# Mutating a nanobody against a Methylocystis plasmid stabilization protein

The target is a plasmid stabilization protein from Methylocystis.

Target sequence: MTRKVAFSNATLRDLDEIFEYLAEQSQDLARARRLLDSILDHLEKIASFSTMFGRPRDELALGLRGFAYKKYVIYLRYEGKSLLVVNILHARRDAQALFGPEGGPSP

Starting nanobody, numbered sequentially along the chain: QVQLQESGGGLVQAGGSLRLSCAASGSDVIRNMKGWYRQAPGKQRELVAHSNRQGSTLYADSVKGRFTISRDNAKNTVYLQMNSLKPEDTAVYYCNALTINPELGRANYWGQGTQVTVSS

Co-folded model of the target and the binder:
Amino acid sequence: MTRKVAFSNATLRDLDEIFEYLAEQSQDLARARRLLDSILDHLEKIASFSTMFGRPRDELALGLRGFAYKKYVIYLRYEGKSLLVVNILHARRDAQALFGPEGGPSP
Amino acid sequence: QVQLQESGGGLVQAGGSLRLSCAASGSDVIRNMKGWYRQAPGKQRELVAHSNRQGSTLYADSVKGRFTISRDNAKNTVYLQMNSLKPEDTAVYYCNALTINPELGRANYWGQGTQVTVSS
């Protein structure tokens, strides 16, 4: 079963932040773009499998799953024929602060 | 589908200015990431200017302070204003849109390119 990848507004903001960070670190906008594209390619590949990817993270939000890719953790939720990407965060970020009682889910 | 058409290239003396245009058809430019790339003969294509979905901009160090990317959403057009041009800016310039659609995924669109030649 192949699912469609869907993106939350928070993920769209995360992708902008990731691109800007990668561009600053590499000082090479084309390389930063290729890294962004690799993340997006990987999401489409995951959505092509029938199995659900990632470790359950219900302690952060009900139905949330997370898996690592490069230096990021991709947070996602399986919603029928869609794979909703909820956030993409640098692995050193404190997810508890984002999804915990004070932070709440991204809009 | 998005179709992109560049215009505004040509021959210019060093120190001069050009404005490139990229007209888009078929979808909402406001939601697209936009970039200008250039490729000189024998070199890899490089990203020189980027505008995110909210209109924030980034530039390659080689053009920072001289080039400005901008948008006219009403005309579905992205511009590259190039000032203080140098011979090393000589290249074919391409515009690019990365569309991330919540329901359809992503698509990456390129224009055909426009030649910019800067003479000394």

Every structure and binding effect described here is computed rather than measured.

## Step 1: p.Leu58Phe

The starting nanobody cannot be placed reliably on the target, so the contacts of its CDR2 residue Leu58 are unknown. What does phenylalanine do here?

Result: The predicted effect is positive, and this variant becomes the working design. Phe58 rests against target Phe19, Glu20 and Ala23, where its broad ring probably covers the helix better than leucine can.

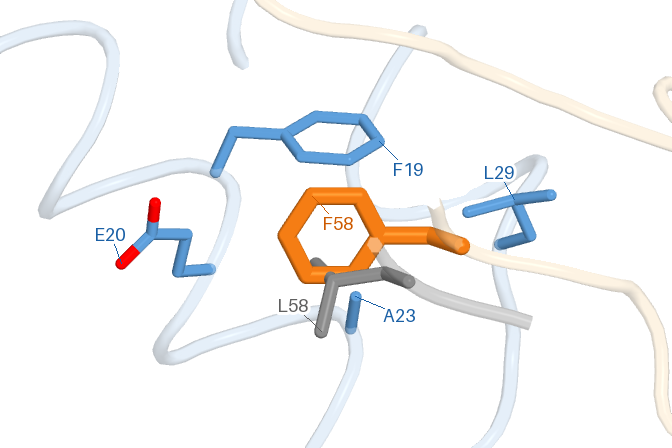
p.Leu58Phe, with the old side chain gray, the new one orange, and target Phe19, Glu20, Ala23 and Leu29 blue. Each close-up shows one of several predicted models, with close polar atoms joined by dashes; the discussion ignores those that don't recur across predictions.

## Step 2: p.Gly105Phe

Gly105, in the binder's CDR3, grazes target strand residues Val5 and Phe7. How does an aromatic ring fare there?

Result: The mutation is predicted to impair binding and is dropped. The model no longer finds a reliable pose, perhaps because the loop needs glycine's small size or flexibility.

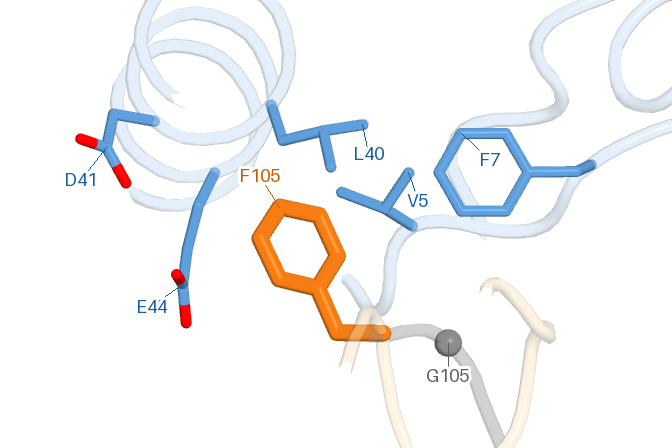
p.Gly105Phe with target Val5, Phe7, Leu40, Asp41 and Glu44.

## Step 3: p.Gly105Val

What if the same glycine, beside target Val5 and Phe7, becomes valine?

Result: Predicted affinity decreases, so glycine stays. The placement is again uncertain, suggesting that even a modest branched side chain disturbs the loop.

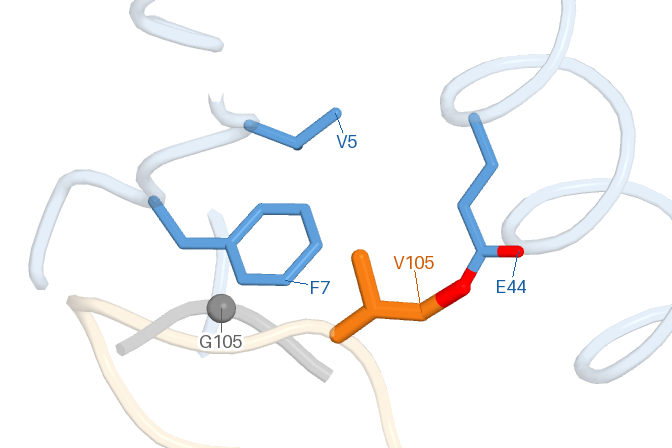
p.Gly105Val with target Val5, Phe7 and Glu44.

## Step 4: p.Arg53Ser and p.Asn101Ser

CDR2's Arg53 lies against target Leu12 and forms a salt bridge with Asp16, while CDR3's Asn101 brushes target Phe7. What happens when both become serine?

Result: Predicted affinity increases greatly, and both mutations join the working design. Ser53 hydrogen-bonds to target Asp16, including through backbone, while Ser101 has no stable contact. A small polar residue may let CDR2 sit closer to the helix, though neither mutation is tested alone.

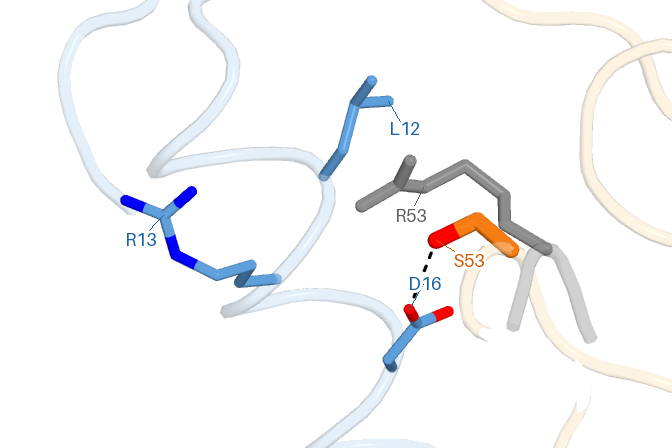
p.Arg53Ser with target Leu12, Arg13 and Asp16.

## Step 5: p.Gln54Glu and p.Arg106Lys

Gln54 in CDR2 lightly touches target Arg13 and Asp16. Arg106 in CDR3 forms salt bridges with target Asp37 and Asp41 and leans on Leu40. What follows from glutamate at 54 and lysine at 106?

Result: The predicted effect is strongly negative, and neither is kept. Glu54 puts negative charge near target Asp16, and Lys106 only skims target Asp41 and Glu44. Both repulsion and the loss of arginine's broad, bridging guanidinium group may contribute.

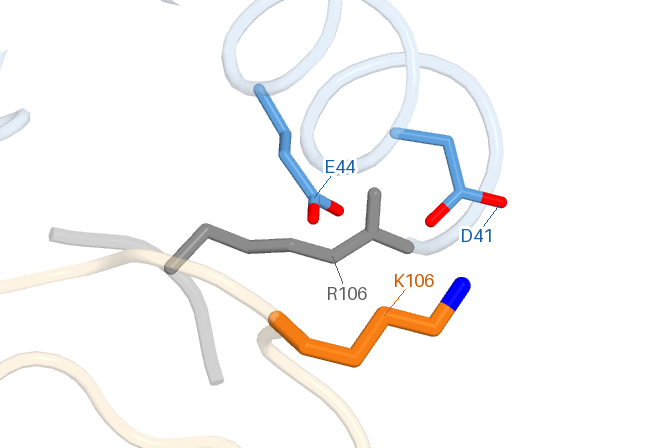
p.Arg106Lys with target Asp41 and Glu44, the old binder superimposed on the new pose.

## Step 6: p.Asn32Leu and p.Gln54Tyr

CDR1's Asn32 grazes target Leu12, as binder Gln54 does target Arg13 and Asp16. How do the more hydrophobic leucine and tyrosine compare?

Result: By the model, this variant is much less likely to bind, and it is set aside. Leu32 finds no lasting partner, and Tyr54 lies against target Asp16. Binder Phe58 gains contact with target Ala23, while framework Leu47 loses target Ala30. These changes do not clearly explain so large a drop.

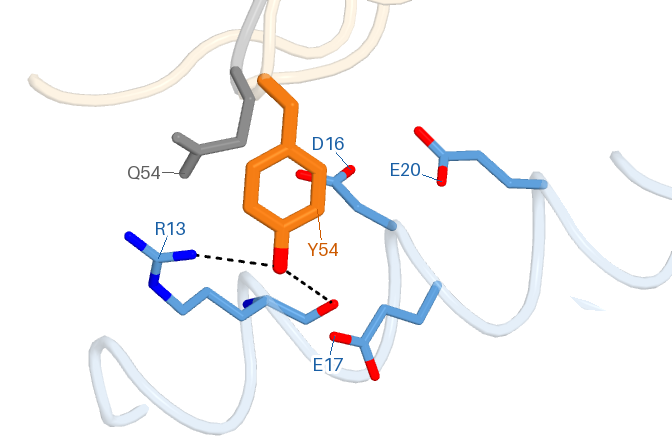
p.Gln54Tyr with target Arg13, Asp16, Glu17 and Glu20.

## Step 7: p.Gly105Val

With both serines in place, binder Gly105 brushes target Lys4, Val5 and Phe7. What does valine do in this setting?

Result: It is predicted to be severely damaging, and glycine remains. Val105 just reaches target Glu44, and binder Arg106 loses its salt bridge to target Asp37. Binder Leu47 trades target Ala30 for Phe19, and binder Asn52 gains a hydrogen bond to target Glu20. Glycine may permit a backbone shape that positions the neighbouring arginine.

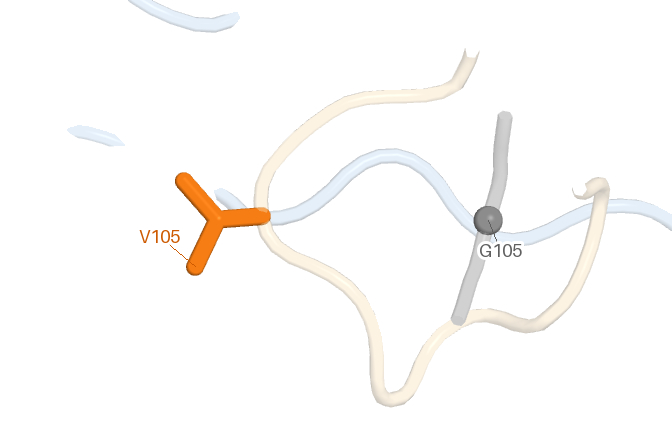
p.Gly105Val, the old binder superimposed on the new pose, with no target residue near enough to draw.

## Step 8: p.Arg106Asp

Binder Arg106 pairs with target Asp37 and Asp41 and contacts Leu40. What does reversing its charge do?

Result: Predicted affinity decreases sharply, so arginine is retained. Asp106 has no stable contact, the binder shifts, and its Leu47 leaves target Ala30. This single mutation suggests that the acidic patch needs a long, positive partner.

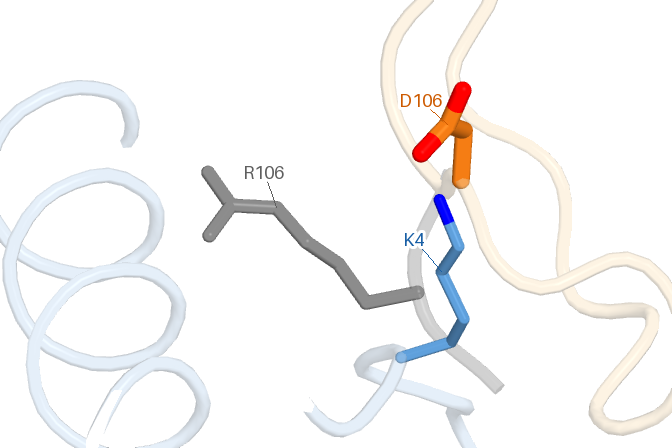
p.Arg106Asp with target Lys4, the old binder superimposed on the new pose.

## Step 9: p.Gln54Ala and p.Asn108Asp

Binder Gln54 skims target Arg13 and Asp16, and CDR3's Asn108 hydrogen-bonds to target Arg33. What comes of shortening the first and making the second acidic?

Result: The pair is predicted to be tolerated, without clear gain, and is not adopted. Ala54 makes a backbone hydrogen bond to target Asp16, and binder Leu47 loses target Ala30. Asp108 forms a salt bridge with target Arg33 but also approaches target Asp37, so attraction and repulsion may cancel.

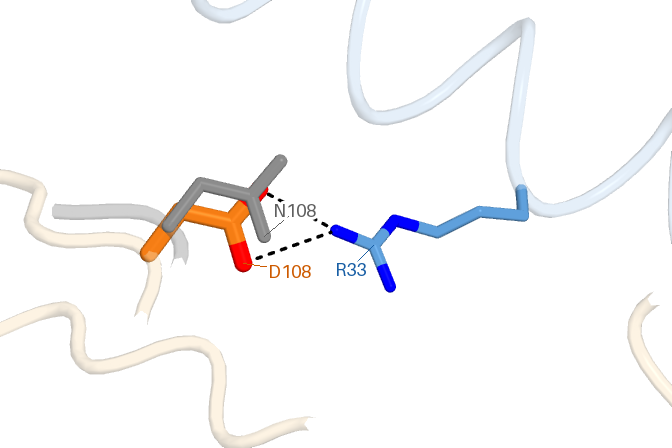
p.Asn108Asp with target Arg33.

## Step 10: p.Pro102Tyr

Pro102 in CDR3 makes only glancing contact with target Phe7. How does tyrosine fare beside this strand?

Result: The mutation is predicted to improve binding and is carried forward. Tyr102 nestles against target Ala6 and Leu84, and its backbone hydrogen-bonds to that of target Phe7. Unlike proline, tyrosine has a backbone NH, which probably helps the loop pair with the strand. Binder Ser53, Lys64 and Ile100 gain contacts with target Leu12, Gln27 and Leu15 respectively, while binder Leu47 loses target Ala30.

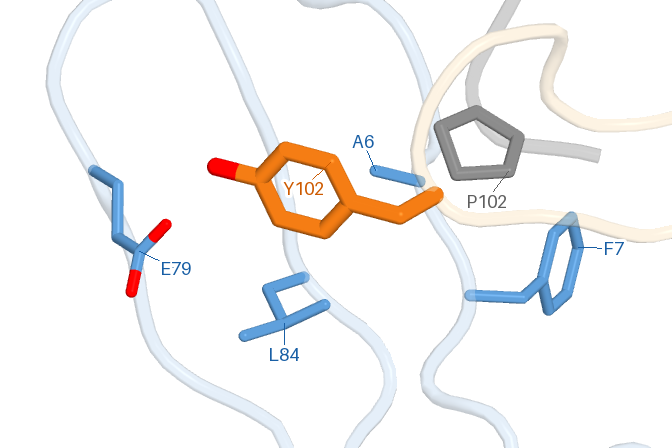
p.Pro102Tyr with target Ala6, Phe7, Glu79 and Leu84.

## Step 11: p.His50Lys and p.Ser101Asp

CDR2's His50 sits against target Phe19, and binder Ser101 now shares a main-chain hydrogen bond with target Phe7. What if both positions carry a charge?

Result: The mutations are predicted to impair binding severely and are discarded. No trustworthy pose remains. Burying charge beside either phenylalanine could be costly, but the two effects cannot be separated.

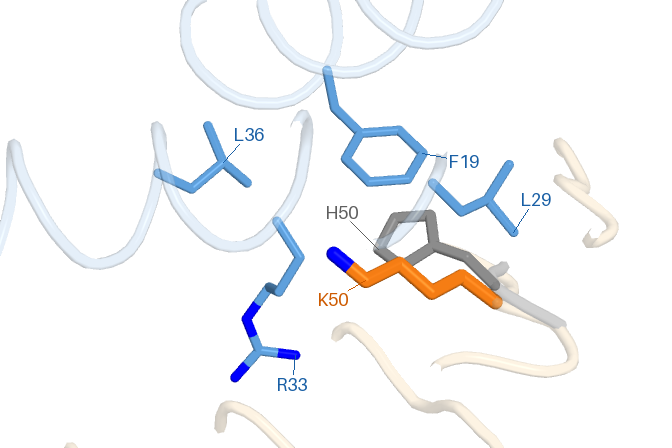
p.His50Lys with target Phe19, Leu29, Arg33 and Leu36, the variant superimposed on the earlier pose.

## Step 12: p.Asn32Ser and p.Ser56Lys

Neither Asn32 in CDR1 nor Ser56 in CDR2 holds a consistent target contact in the working design. What do serine and lysine change?

Result: The pair is predicted to be advantageous, and both are kept. Ser32 remains unengaged, while Lys56 lies along target Glu20 and forms salt bridges with it and Glu24. Reaching these acidic helix residues is the likelier cause, although lysine is not tested alone.

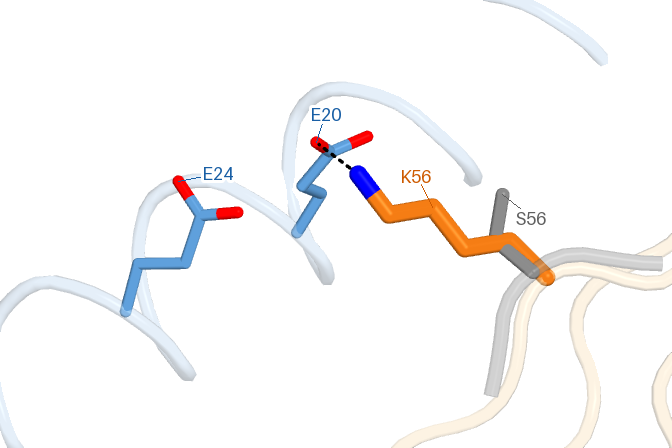
p.Ser56Lys with target Glu20 and Glu24.

## Step 13: p.Gln54Ala

Binder Gln54 still grazes target Arg13 and Asp16. What does alanine do by itself?

Result: Predicted affinity is essentially unchanged, and glutamine stays. Ala54 lightly touches target Asp16, suggesting that the longer side chain contributes little.

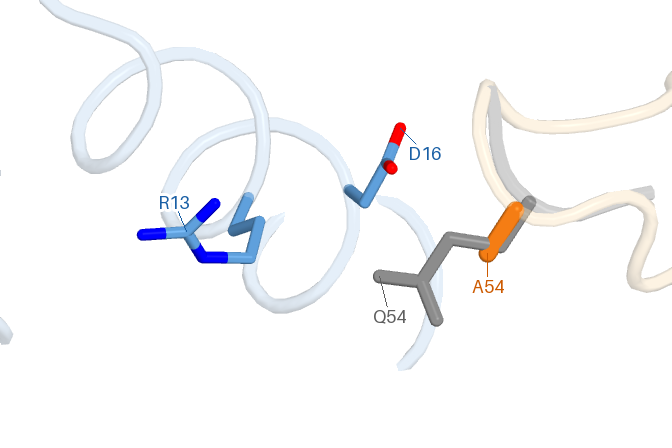
p.Gln54Ala with target Arg13 and Asp16.

## Step 14: p.Ile100Leu

CDR3's Ile100 sits among target Phe7, Leu12, Leu15 and Leu40. Does moving the branch in its side chain matter?

Result: The predicted effect is neutral, so the working design stands. Leu100 keeps these contacts except Leu15, and binder Tyr102 gains a hydrogen bond to target Glu79. The hydrophobic patch seems to accept either isomer.

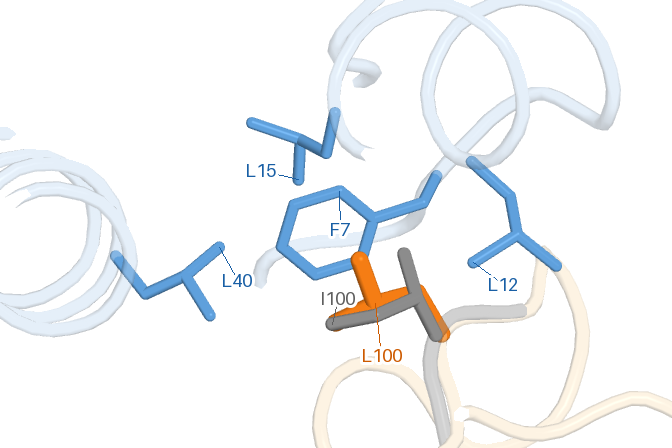
p.Ile100Leu with target Phe7, Leu12, Leu15 and Leu40.

## Step 15: p.Glu103Phe

Glu103 in CDR3 has a backbone hydrogen bond to target Lys4. What happens when a ring replaces the acid?

Result: The variant is about as likely to bind, by the model, and is not kept. Phe103 merely brushes target Lys4, while binder Lys64 regains a hydrogen bond to target Gln27 that was lost in step 12. The charge at 103 appears dispensable.

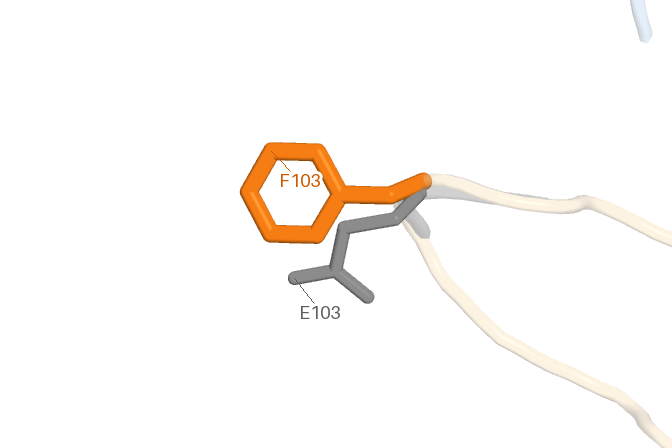
p.Glu103Phe, with no target residue near enough to draw.

## Step 16: p.Met33Ile

CDR1's Met33 rests on target Leu15, Asp16 and Leu36. How does the shorter, branched isoleucine compare?

Result: Isoleucine is predicted to be tolerated but no better, so methionine stays. Ile33 touches target Leu12, Asp16 and Leu36 only lightly. The contacts do not explain why looser packing costs so little.

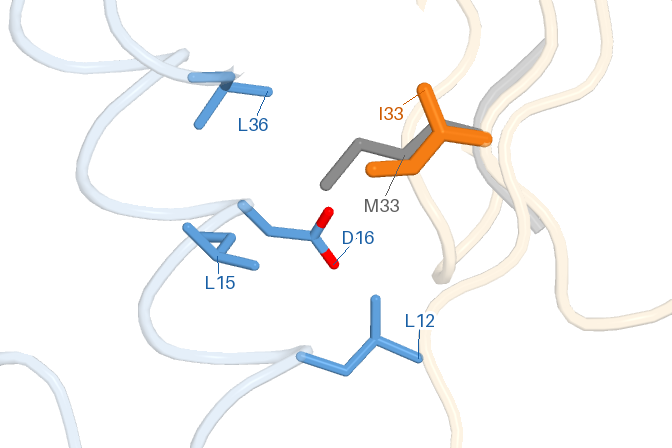
p.Met33Ile with target Leu12, Leu15, Asp16 and Leu36.

## Step 17: p.Met33Ile and p.Ile100Leu

Binder Met33 and Ile100 cover adjoining target surfaces and both touch target Leu15. What happens when they change together?

Result: Predicted affinity holds roughly level, and neither mutation is adopted. Each new residue makes the contacts it makes alone. Binder Tyr102 gains target Glu79 but loses Ala6, and binder Asn108 loses its hydrogen bond to target Arg33. Hydrophobic character may matter more here than exact shape.

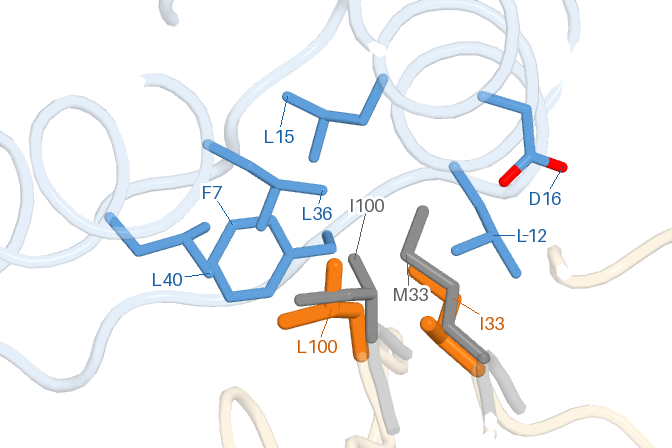
p.Ile100Leu and p.Met33Ile with target Phe7, Leu12, Leu15, Asp16, Leu36 and Leu40.

## Step 18: p.Ile100Pro and p.Ser101His

Binder Ile100 contacts target Phe7, Leu12, Leu15 and Leu40, and binder Ser101 pairs with the backbone of that Phe7. What do proline and histidine do?

Result: The predicted effect is strongly negative, and both are rejected. Pro100 only grazes target Phe7 and Leu12, and His101 has no stable partner. Binder Tyr102 loses its backbone bond to target Phe7 and its contact with Leu84, while binder Ser53 loses target Leu12. Proline may distort the strand pairing, though histidine could also contribute.

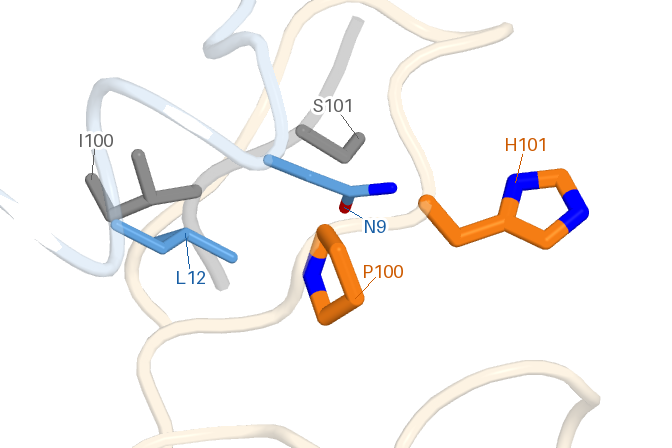
p.Ile100Pro and p.Ser101His with target Asn9 and Leu12, the old binder superimposed on the new pose.

## What this target wants from a binder

The best design overall comes from step 12 and carries p.Asn32Ser, p.Arg53Ser, p.Ser56Lys, p.Leu58Phe, p.Asn101Ser and p.Pro102Tyr. It is predicted to bind far better than the starting nanobody, with a confidently modelled interface.

Its sequence: QVQLQESGGGLVQAGGSLRLSCAASGSDVIRSMKGWYRQAPGKQRELVAHSNSQGKTFYADSVKGRFTISRDNAKNTVYLQMNSLKPEDTAVYYCNALTISYELGRANYWGQGTQVTVSS

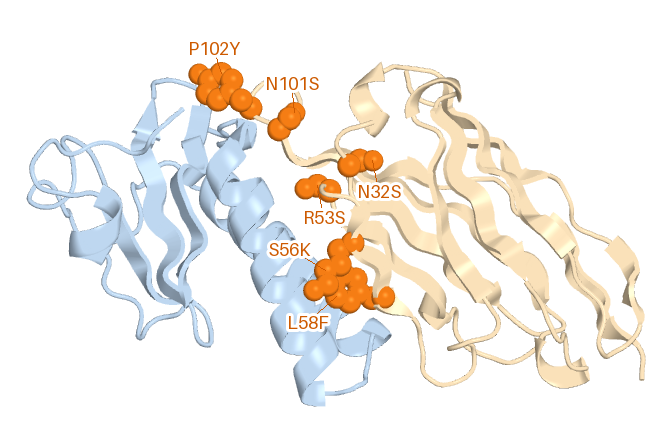
The final complex, with the target pale blue, the binder pale orange, and side chains that differ from the start as orange spheres.

The predictions favor hydrophobic cover for the target's nonpolar surfaces: an aromatic ring at binder position 58, joining His50 against target Phe19, and methionine or isoleucine at 33 with isoleucine or leucine at 100 against the target's leucines. They also favor a CDR3 backbone that pairs with the target strand at Phe7, as binder Ser101 and Tyr102 do.

For the target's acidic residues, the model prefers binder Arg106 facing Asp37 and Asp41. Less certainly, since each arrives with a second mutation, it favors lysine at 56 facing Glu20 and Glu24, and a small polar residue at 53 beside Asp16. Binder Tyr37, Asn96 and Asn108 supply hydrogen bonds to target Arg33.

The predictions argue against bulky or branched replacements for binder Gly105 and against an acid at 106. Paired mutations also cast suspicion on glutamate or tyrosine at 54, leucine at 32, lysine at 50 or 106, proline at 100, and aspartate or histidine at 101.